Researcher: This site poses a mixed chemical problem. It puts lysines and an arginine close to a pair of acidic residues, with greasy side chains between them, so a binder has to match both charges and still cover the oily part. The target is a Band 7 domain-containing protein from Dinophyceae, the dinoflagellates, and the binder is a nanobody. Here are the two sequences, each numbered straight through from its first residue.

Target: MASRYQRIVAWLQVTNNQKNLARFGGGMSFCVLTMMSMKRVTPGHVGLIEDWQGTLRPYIYDDSQLVLAIPFWHRLINMRLIPVKKRYIKEFKTKDGRDVEVRLVCRLQPKVHWIPEIYYKFGKDYGRGFLEKEASVDISEVVKTRTFAELISGTEDDVDAIAEEINQRIADACQFHKIKIAKDETSIVFLDPDDDDE

Starting nanobody: EVQLVESGGGLVQAGGSLRLSCAASGFTISNKLLYWYRQAPGKEREWVAAISSENLILYADSVKGRFTISRDNSKNTVYLQMNSLKPEDTAVYYCNVDDEESNDPLFGYWGQGTQVTVSS

The predicted pose of the binder on its target:
């Protein structure tokens, strides 16, 4: 016959194991949540923390820091600080209503103190955002004043002058939005969209 | 006049270490964004590390954990400590000071470069 004492001791041992298991489970849940909240900034980028309302923390993080971002409430935004090469290809209407393909290649870099504002305007891929929203307008405004023949069959000097006008407009837009552009590395080429050999 | 002078390059065995220095004269580096770039033969110049005026530090993925960038504003000098060197680190190393008033990311002051050669 198991004594009352032995049954009490067994019950106390079961109760202690349940308490220890709850403490272990609580400790493991905290460790998992902490590990899921720990983020690193992508190399060559700076980090911004955006909350669920779209508000940025007042700090910019580098890739040497471990950043705490609580899942569902915070998001780590990686903004590239190092110059990036971007290619933009789109068709535009000439003065005489024909389509010309414009190929733009450029190298962009955000001014470091303006990264939060650049993110708000153009998103984390600020180069693509800028080219789609701003550069495309500058290209269109110049191309629509020129005929298809001027762009495709013009002399090298005349075509280069048109490309330089576009390049200057894009550089001015970059300066306004606090984005650096390597003006000497900017390439603007006009192609006939019906001629796939080029 | 405005100058950047890199030094500290040389020949080293794989796994060895070098410390590069870039001394600036004619301007102060305290409010500048500072870079190290490298160029291997037959390749484009590639970015290695950056340090901002607020000591925001960035590394290329290929060198992270092995290289350390630092600055000493009192000596007007930027450093690159290179550890665990590999043969693929062989290149001419350049420092660059970004003039934040310029709108051209390649504008600013460049040094003459210092050769780093890592033998296997």
């Amino acid at each position: 016959m198991a004594s009352r004492y032995q049954r009490i001791v067994a019950w106390l041992q079961v109760t202690n194991n349940q308490k220890n298991l709850a403490r272990f489970g609580g400790g493991m849940s905290f460790c998992v949540l902490t590990m899921m909240s720990m983020k690193r900034v992508t190399p060559g980028h700076v980090g911004l923390i955006e909350d669920w309302q779209g508000t940025l923390r007042p700090y910019i993080y580098d890739d040497s820091q471990l950043v705490l971002a609580i899942p569902f409430w915070h998001r780590l935004i990686n903004m590239r600080l190092i110059p990036v090469k971007k290619r933009y290809i789109k068709e535009f209407k000439t003065k005489d209503g024909r389509d010309v393909e414009v190929r733009l290649v450029c190298r962009l870099q955000p001014k470091v103190h303006w990264i939060p504002e650049i993110y708000y305007k153009f998103g984390k891929d600020y180069g693509r955002g800028f080219l789609e929203k701003e550069a495309s307008v500058d290209i269109s405004e110049v191309v629509k004043t020129r005929t298809f023949a001027e762009l495709i069959s013009g002399t090298e000097d005349d075509v280069d002058a048109i490309a330089e006008e576009i390049n200057q407009r894009i550089a001015d837009a970059c300066q306004f939005h606090k984005i650096k552009i390597a003006k000497d590395e900017t390439s603007i080429v006009f192609l006939d969209p019906d001629d796939d050999d080029e | 006049e405005v100058q950047l002078v890199e030094s500290g390059g040389g020949l080293v065995q794989a796994g060895g270490s070098l410390r590069l220095s870039c001394a600036a004269s004619g301007f102060t580096i305290s409010n500048k964004l500072l870079y190290w770039y490298r160029q291997a033969p037959g390749k484009e110049r590639e970015w290695v590390a950056a340090i901002s005026s607020e000591n925001l530090i960035l590394y290329a993925d290929s060198v992270k954990g092995r290289f350390t960038i630092s600055r000493d504003n009192s000596k007007n000098t930027v450093y690159l400590q290179m550890n665990s060197l590999k043969p693929e680190d062989t290149a001419v190393y350049y420092c660059n000071v970004d003039d934040e008033e310029s709108n051209d990311p390649l504008f600013g002051y460049w040094g003459q470069g210092t050769q780093v050669t890592v033998s296997s």

Modeller: One caution applies throughout: the structures and the verdicts on binding are all computed, and none of them has been measured. In the starting model, CDR2 lies over the target's Ile60, Asp62 and Leu81, while CDR3 runs along the strand holding the target's Lys180 and Ile181. The starting design is the first parent, and a swap is carried forward only if it scores above the parent of the moment.

Researcher: Begin in CDR2, with N55R + I57H. Does a basic residue plus a histidine change anything?

Modeller: The pair scores level with the parent, so the parent stays. The contacts match that: Asn55 only grazes the target's Asp62, and Arg55 does no more. At 57, the binder's backbone hydrogen-bonds to Asp62 with either side chain. Arginine's positive charge might be expected to help beside an aspartate, but the model shows no firm new contact.

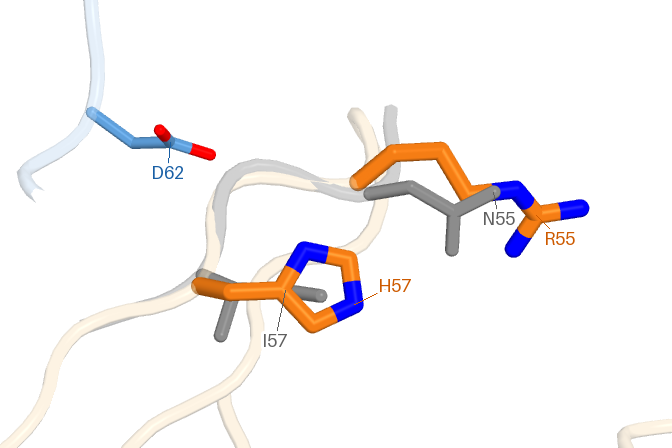
Close-up of N55R + I57H near the target's Asp62, with the old side chains gray, the new ones orange and the target blue. Only one of the repeated predictions is pictured each time, with dashes for its possible hydrogen bonds; a bond that most other predictions lack is treated as absent in the text.

Researcher: What does E54Y do, also in CDR2?

Modeller: It is predicted to weaken binding, and the parent is kept. Glu54 rests against the target's His113. With Tyr54 the model finds no placement it trusts, so the new contacts can't be read. A likely reason is the loss of a negative charge from a neighbourhood that includes a histidine and a lysine.

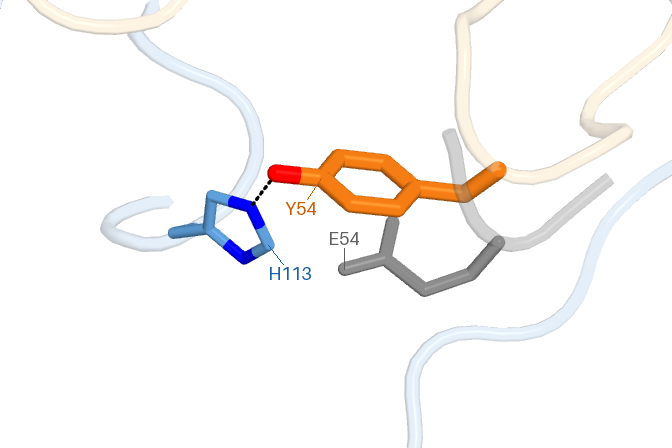
Close-up of E54Y beside the target's His113.

Researcher: Now CDR3, with S102V + D104L, which makes two polar positions greasy.

Modeller: The predicted effect is negative, and the parent stands. Ser102 lightly touches the target's Lys111 and Lys180, and Asp104 lightly touches the stretch from Lys180 to Lys183. The new pair has no reliable pose. Giving up an acidic side chain near lysines probably hurts, though the two swaps can't be told apart here.

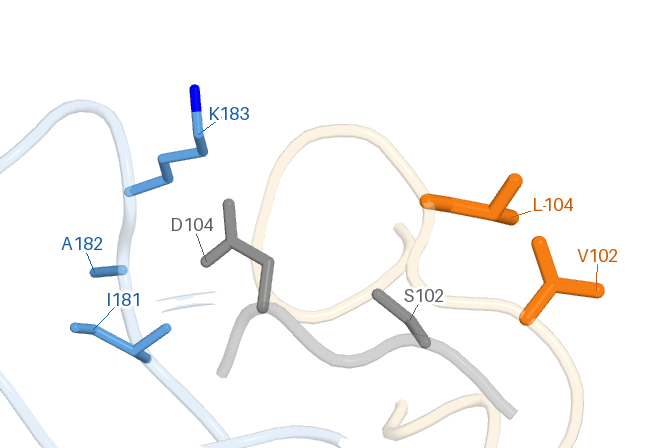
Close-up of S102V + D104L, laid onto the earlier design's pose, with the target's Ile181, Ala182 and Lys183.

Researcher: And S102Y + L106A, in the same loop?

Modeller: This pair is less likely to bind than the parent, by the model, so it is dropped. Leu106 packs against the target's Ala182 and Glu185, and alanine would leave much of that surface uncovered. Tyr102 is far bulkier than the serine it replaces. Either could be the cause, and the variant's pose is too uncertain to say which.

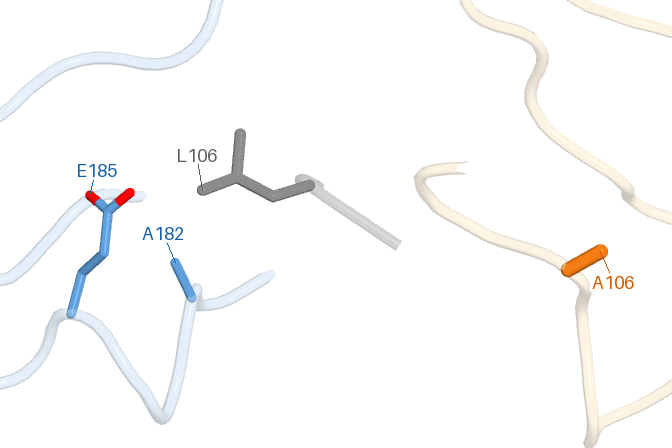
Close-up of L106A from this pair, laid onto the earlier design's pose, with the target's Ala182 and Glu185.

Researcher: Take position 106 by itself, then: L106D.

Modeller: There is no real change in the score, and the parent remains. Asp106 loses the packing on Ala182 and Glu185 and finds no lasting partner, while the binder's Leu58 picks up a contact with the target's His45. So the greasy contact at 106 seems to count for little. That makes S102Y the likelier culprit in the previous step, without proving it.

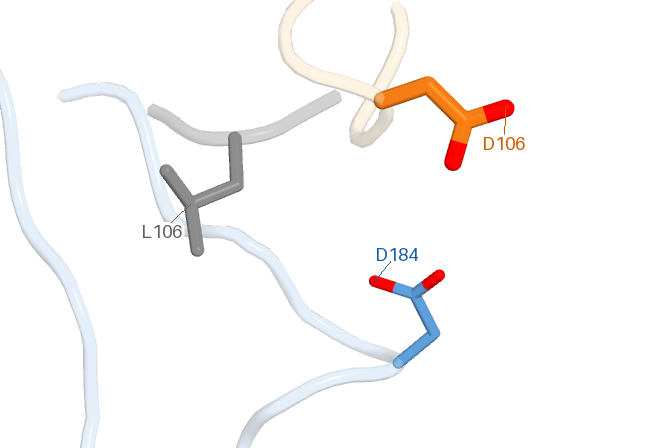
Close-up of L106D near the target's Asp184, with the old binder laid onto the new pose.

Researcher: What about S102P, alone?

Modeller: It scores below the parent and is not kept. Serine's light touch on Lys111 and Lys180 is small, so lost contact is a thin explanation, and the proline variant has no dependable pose to compare. Proline is rigid, and it may not allow the loop shape that the parent uses.

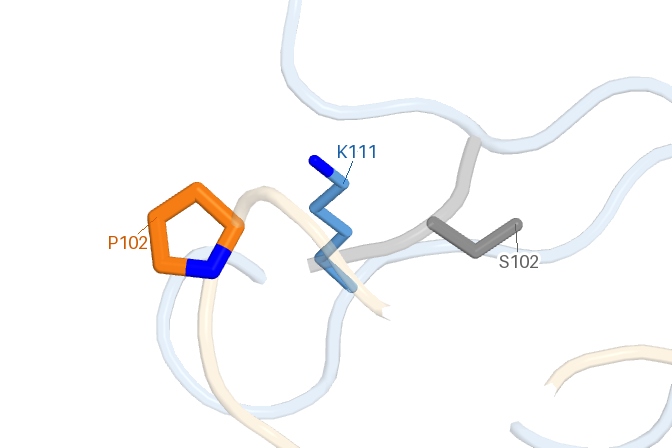
Close-up of S102P, laid onto the earlier design's pose, near the target's Lys111.

Researcher: Back to CDR2 for I57H without the arginine at 55.

Modeller: This one is predicted to strengthen binding, and it becomes the new parent. The listed contact is the same before and after, a hydrogen bond from the binder's backbone at 57 to Asp62, so the contacts don't explain the gain. Perhaps a polar ring simply suits this acidic spot better than isoleucine's oily chain. Since the same swap gains nothing alongside N55R, Arg55 probably carries a cost.

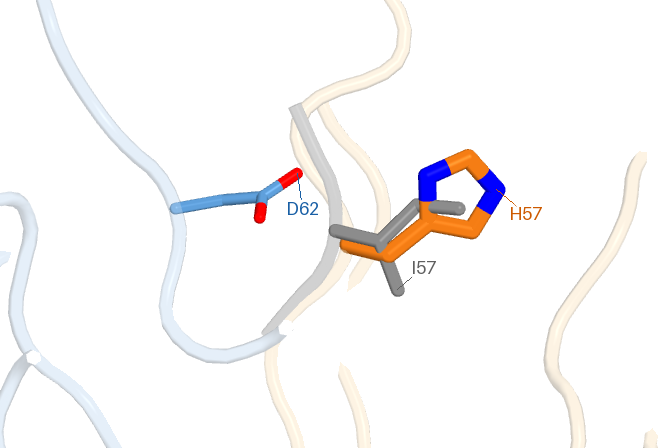
Close-up of I57H near the target's Asp62.

Researcher: With His57 in place, how does L56I fare next door?

Modeller: Binding is predicted to be weaker, and the parent holds. Both side chains pack on the target's Ile60 and Asp62, so the contact list shows no difference. Leucine and isoleucine are equally greasy but branch at different points, which suggests that shape matters here as well as oiliness.

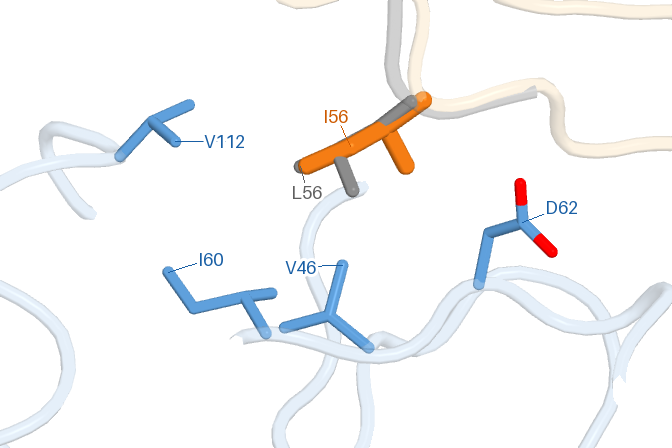
Close-up of L56I with the target's Val46, Ile60, Asp62 and Val112.

Researcher: And L56K, which puts a positive charge there?

Modeller: It scores far below the parent, so Leu56 stays. The leucine's packing on Ile60 and Asp62 is replaced by a side chain that the model can't place with confidence. Lysine could in principle pair with Asp62, but burying its charge against greasy neighbours probably costs more.

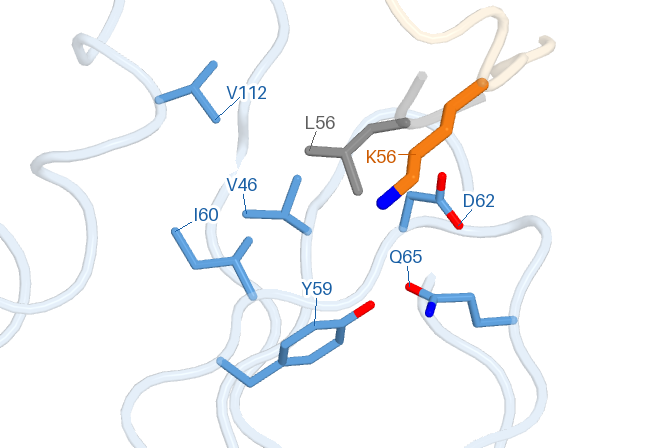
Close-up of L56K with the target's Val46, Tyr59, Ile60, Asp62, Gln65 and Val112.

Researcher: Try one swap in each loop: Y59K in CDR2 + P105V in CDR3.

Modeller: The pair scores above the parent and is carried forward. Tyr59 has only a backbone hydrogen bond to the target's Asp63. Lys59 keeps that bond, adds a salt bridge to the same aspartate, and pairs backbone to backbone with Gly44.

At 105, proline packs on Lys180, Ile181 and Ala182. Valine keeps those contacts, reaches Pro83, and gains a backbone-to-backbone hydrogen bond with Ile181. Leu58 also gains a contact with Ile82, while the binder's Lys64 loses its hydrogen bond to the backbone of Asp63. Opposite charges at 59 and a freer backbone at 105 are both plausible sources of the gain, but the step doesn't separate them.

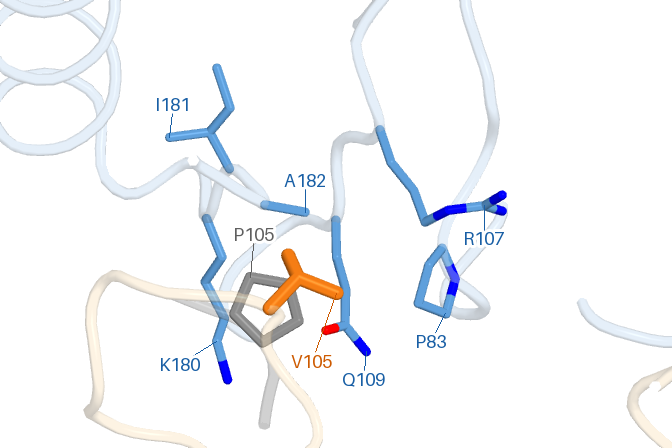
Close-up of P105V from this pair, with the target's Pro83, Arg107, Gln109, Lys180, Ile181 and Ala182.

Researcher: Now D98E + N103H, both in CDR3.

Modeller: The predicted effect is negative, and the parent is unchanged. On paper the contacts look as good or better. Glu98 keeps the salt bridge to the target's Lys180. His103 keeps the hydrogen bond to Lys111 and the backbone pairing with Ile181, and adds a hydrogen bond to Gln175. The contacts therefore don't explain the drop. Both new side chains are larger, so a poorer fit is possible.

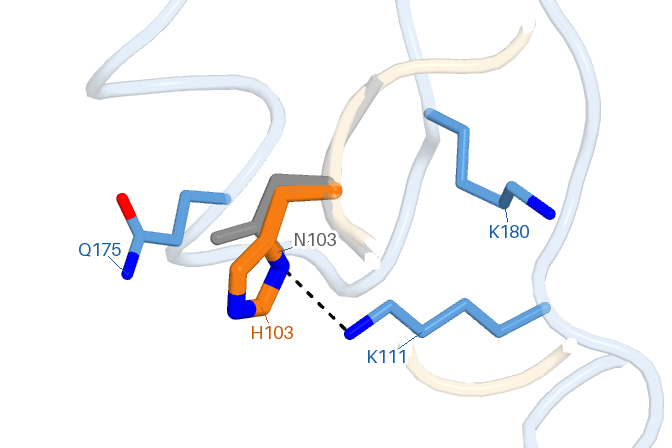
Close-up of N103H from this pair, with the target's Lys111, Gln175 and Lys180.

Researcher: A50P + V105A, one swap in CDR2 and one in CDR3?

Modeller: By the model this is much less likely to bind, and the parent stays. Ala50 only brushes the target's Ile82, whereas Val105 packs on Pro83, Lys180, Ile181 and Ala182. Alanine is too small to fill valine's space, and proline at 50 may disturb the loop. With no trustworthy pose, the blame can't be divided.

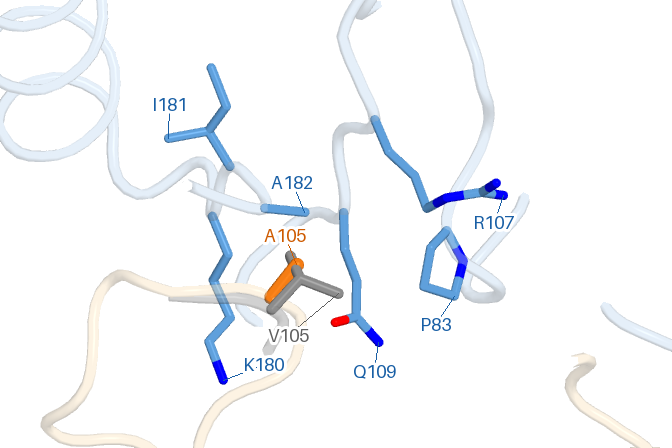
Close-up of V105A from this pair, with the target's Pro83, Arg107, Gln109, Lys180, Ile181 and Ala182.

Researcher: S102D would set an acid near two lysines. What happens?

Modeller: It is predicted to weaken binding, so Ser102 remains. Asp102 still makes only a light touch on Lys180. Around it, Leu106 gains packing on Arg107, Gln109 and Ile181, but Asn103 loses its backbone pairing with Ile181, and Val105 loses Pro83 and Lys180. The likely lesson is that a favourable charge doesn't repay a disturbed loop.

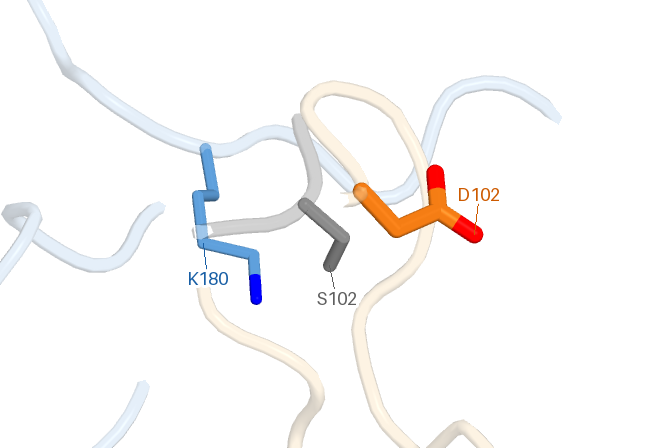
Close-up of S102D near the target's Lys180.

Researcher: And L58F in CDR2, exchanging one greasy side chain for a larger one?

Modeller: The score falls a long way below the parent's, and the swap is rejected. Leu58 packs on Gly44, Asp62, Asp63, Leu81 and Ile82, more target residues than most binder positions reach. Phe58 gets no reliable placement. The site probably has no room for the bulky ring.

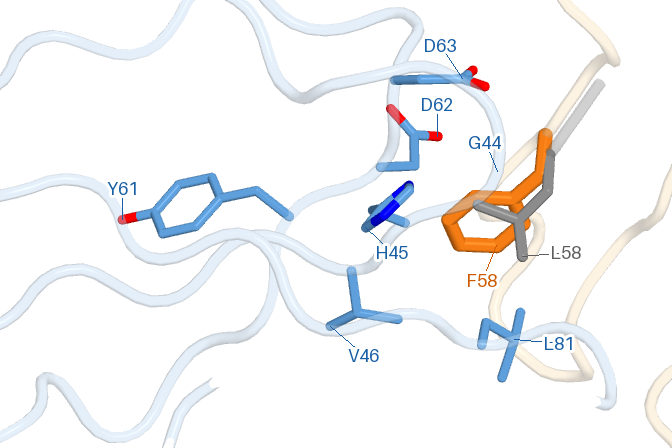
Close-up of L58F with the target's Gly44, His45, Val46, Tyr61, Asp62, Asp63 and Leu81.

Researcher: L56H + N103V, spanning both loops?

Modeller: Predicted binding is far weaker, and the parent is kept. Leu56 supplies greasy packing on Ile60 and Asp62. Asn103 supplies a hydrogen bond to Lys111, packing on Gln175 and the backbone pairing with Ile181. The swaps put a polar ring where grease sits and grease where a polar group sits, which is a plausible cause. How much each contributes is unknown, as the pose is unreliable.

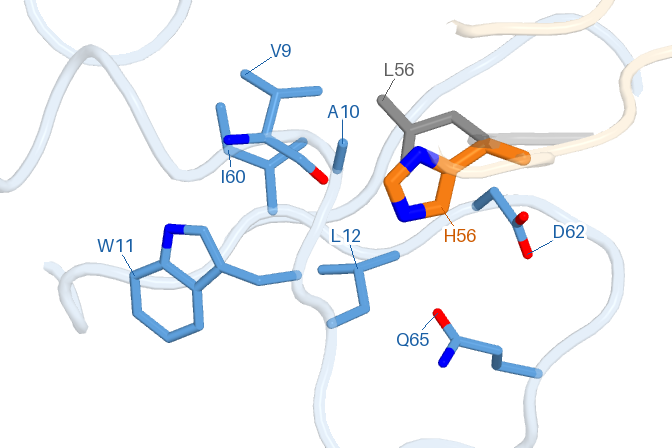
Close-up of L56H from this pair, with the target's Val9, Ala10, Trp11, Leu12, Ile60, Asp62 and Gln65.

Researcher: What does S52T do in CDR2?

Modeller: It is more likely to bind than the parent, by the model, and becomes the new parent. Ser52 has no lasting contact with the target. Thr52 lightly touches Leu81 and Val112, while Tyr35 of the binder loses its packing on Pro83. Threonine's extra methyl group probably suits those two greasy residues, though the contact is slight.

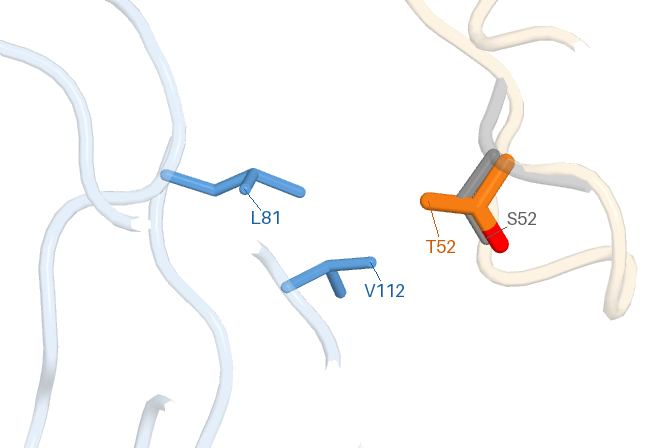
Close-up of S52T with the target's Leu81 and Val112.

Researcher: Which design stands at the end, and what does it carry?

Modeller: The best is the S52T design, which carries S52T + I57H + Y59K + P105V relative to the start. It scores far above the starting design, and the model is moderately confident in its interface.

Final nanobody: EVQLVESGGGLVQAGGSLRLSCAASGFTISNKLLYWYRQAPGKEREWVAAITSENLHLKADSVKGRFTISRDNSKNTVYLQMNSLKPEDTAVYYCNVDDEESNDVLFGYWGQGTQVTVSS

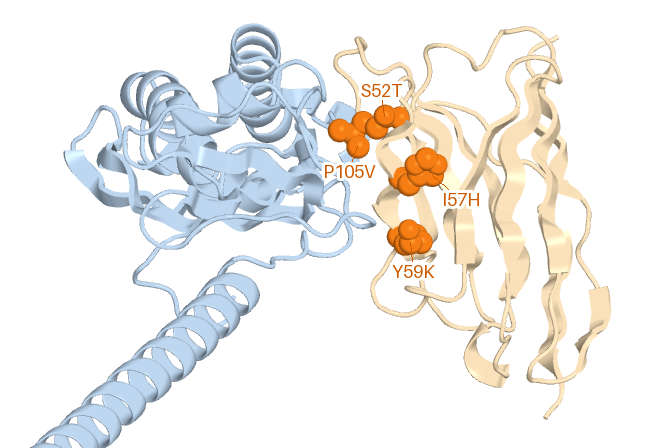
The whole final complex, with the target pale blue, the binder pale orange, and the side chains that differ from the start as orange spheres.

Researcher: What does this target want from a binder?

Modeller: The predictions favor a compact greasy patch in CDR2, flanked by matched charges. Leucine is preferred at 56 and 58: isoleucine and lysine score worse at 56, and phenylalanine much worse at 58. Threonine at 52 and histidine at 57 are each favored on their own evidence, while arginine at 55 is best avoided. Glutamate at 54 is preferred to tyrosine.

Lysine at 59, facing Asp63, and valine at 105, beside Ile181, are favored as a pair, with their separate shares unknown. In CDR3, Asp98 faces Lys180 and Asn103 holds Lys111 and Ile181. Their replacements score worse, but only in pairs, so the case for keeping them is softer. The same doubt applies to Asp104.

Position 102 is best left as a small serine: proline and aspartate each score worse alone, and valine and tyrosine do so in pairs. Position 106 looks more forgiving, since aspartate there scores level with leucine. Above all, the predictions warn against bulk or charge in the greasy patch, and against adding an attractive charge at the expense of the CDR3 backbone pairing.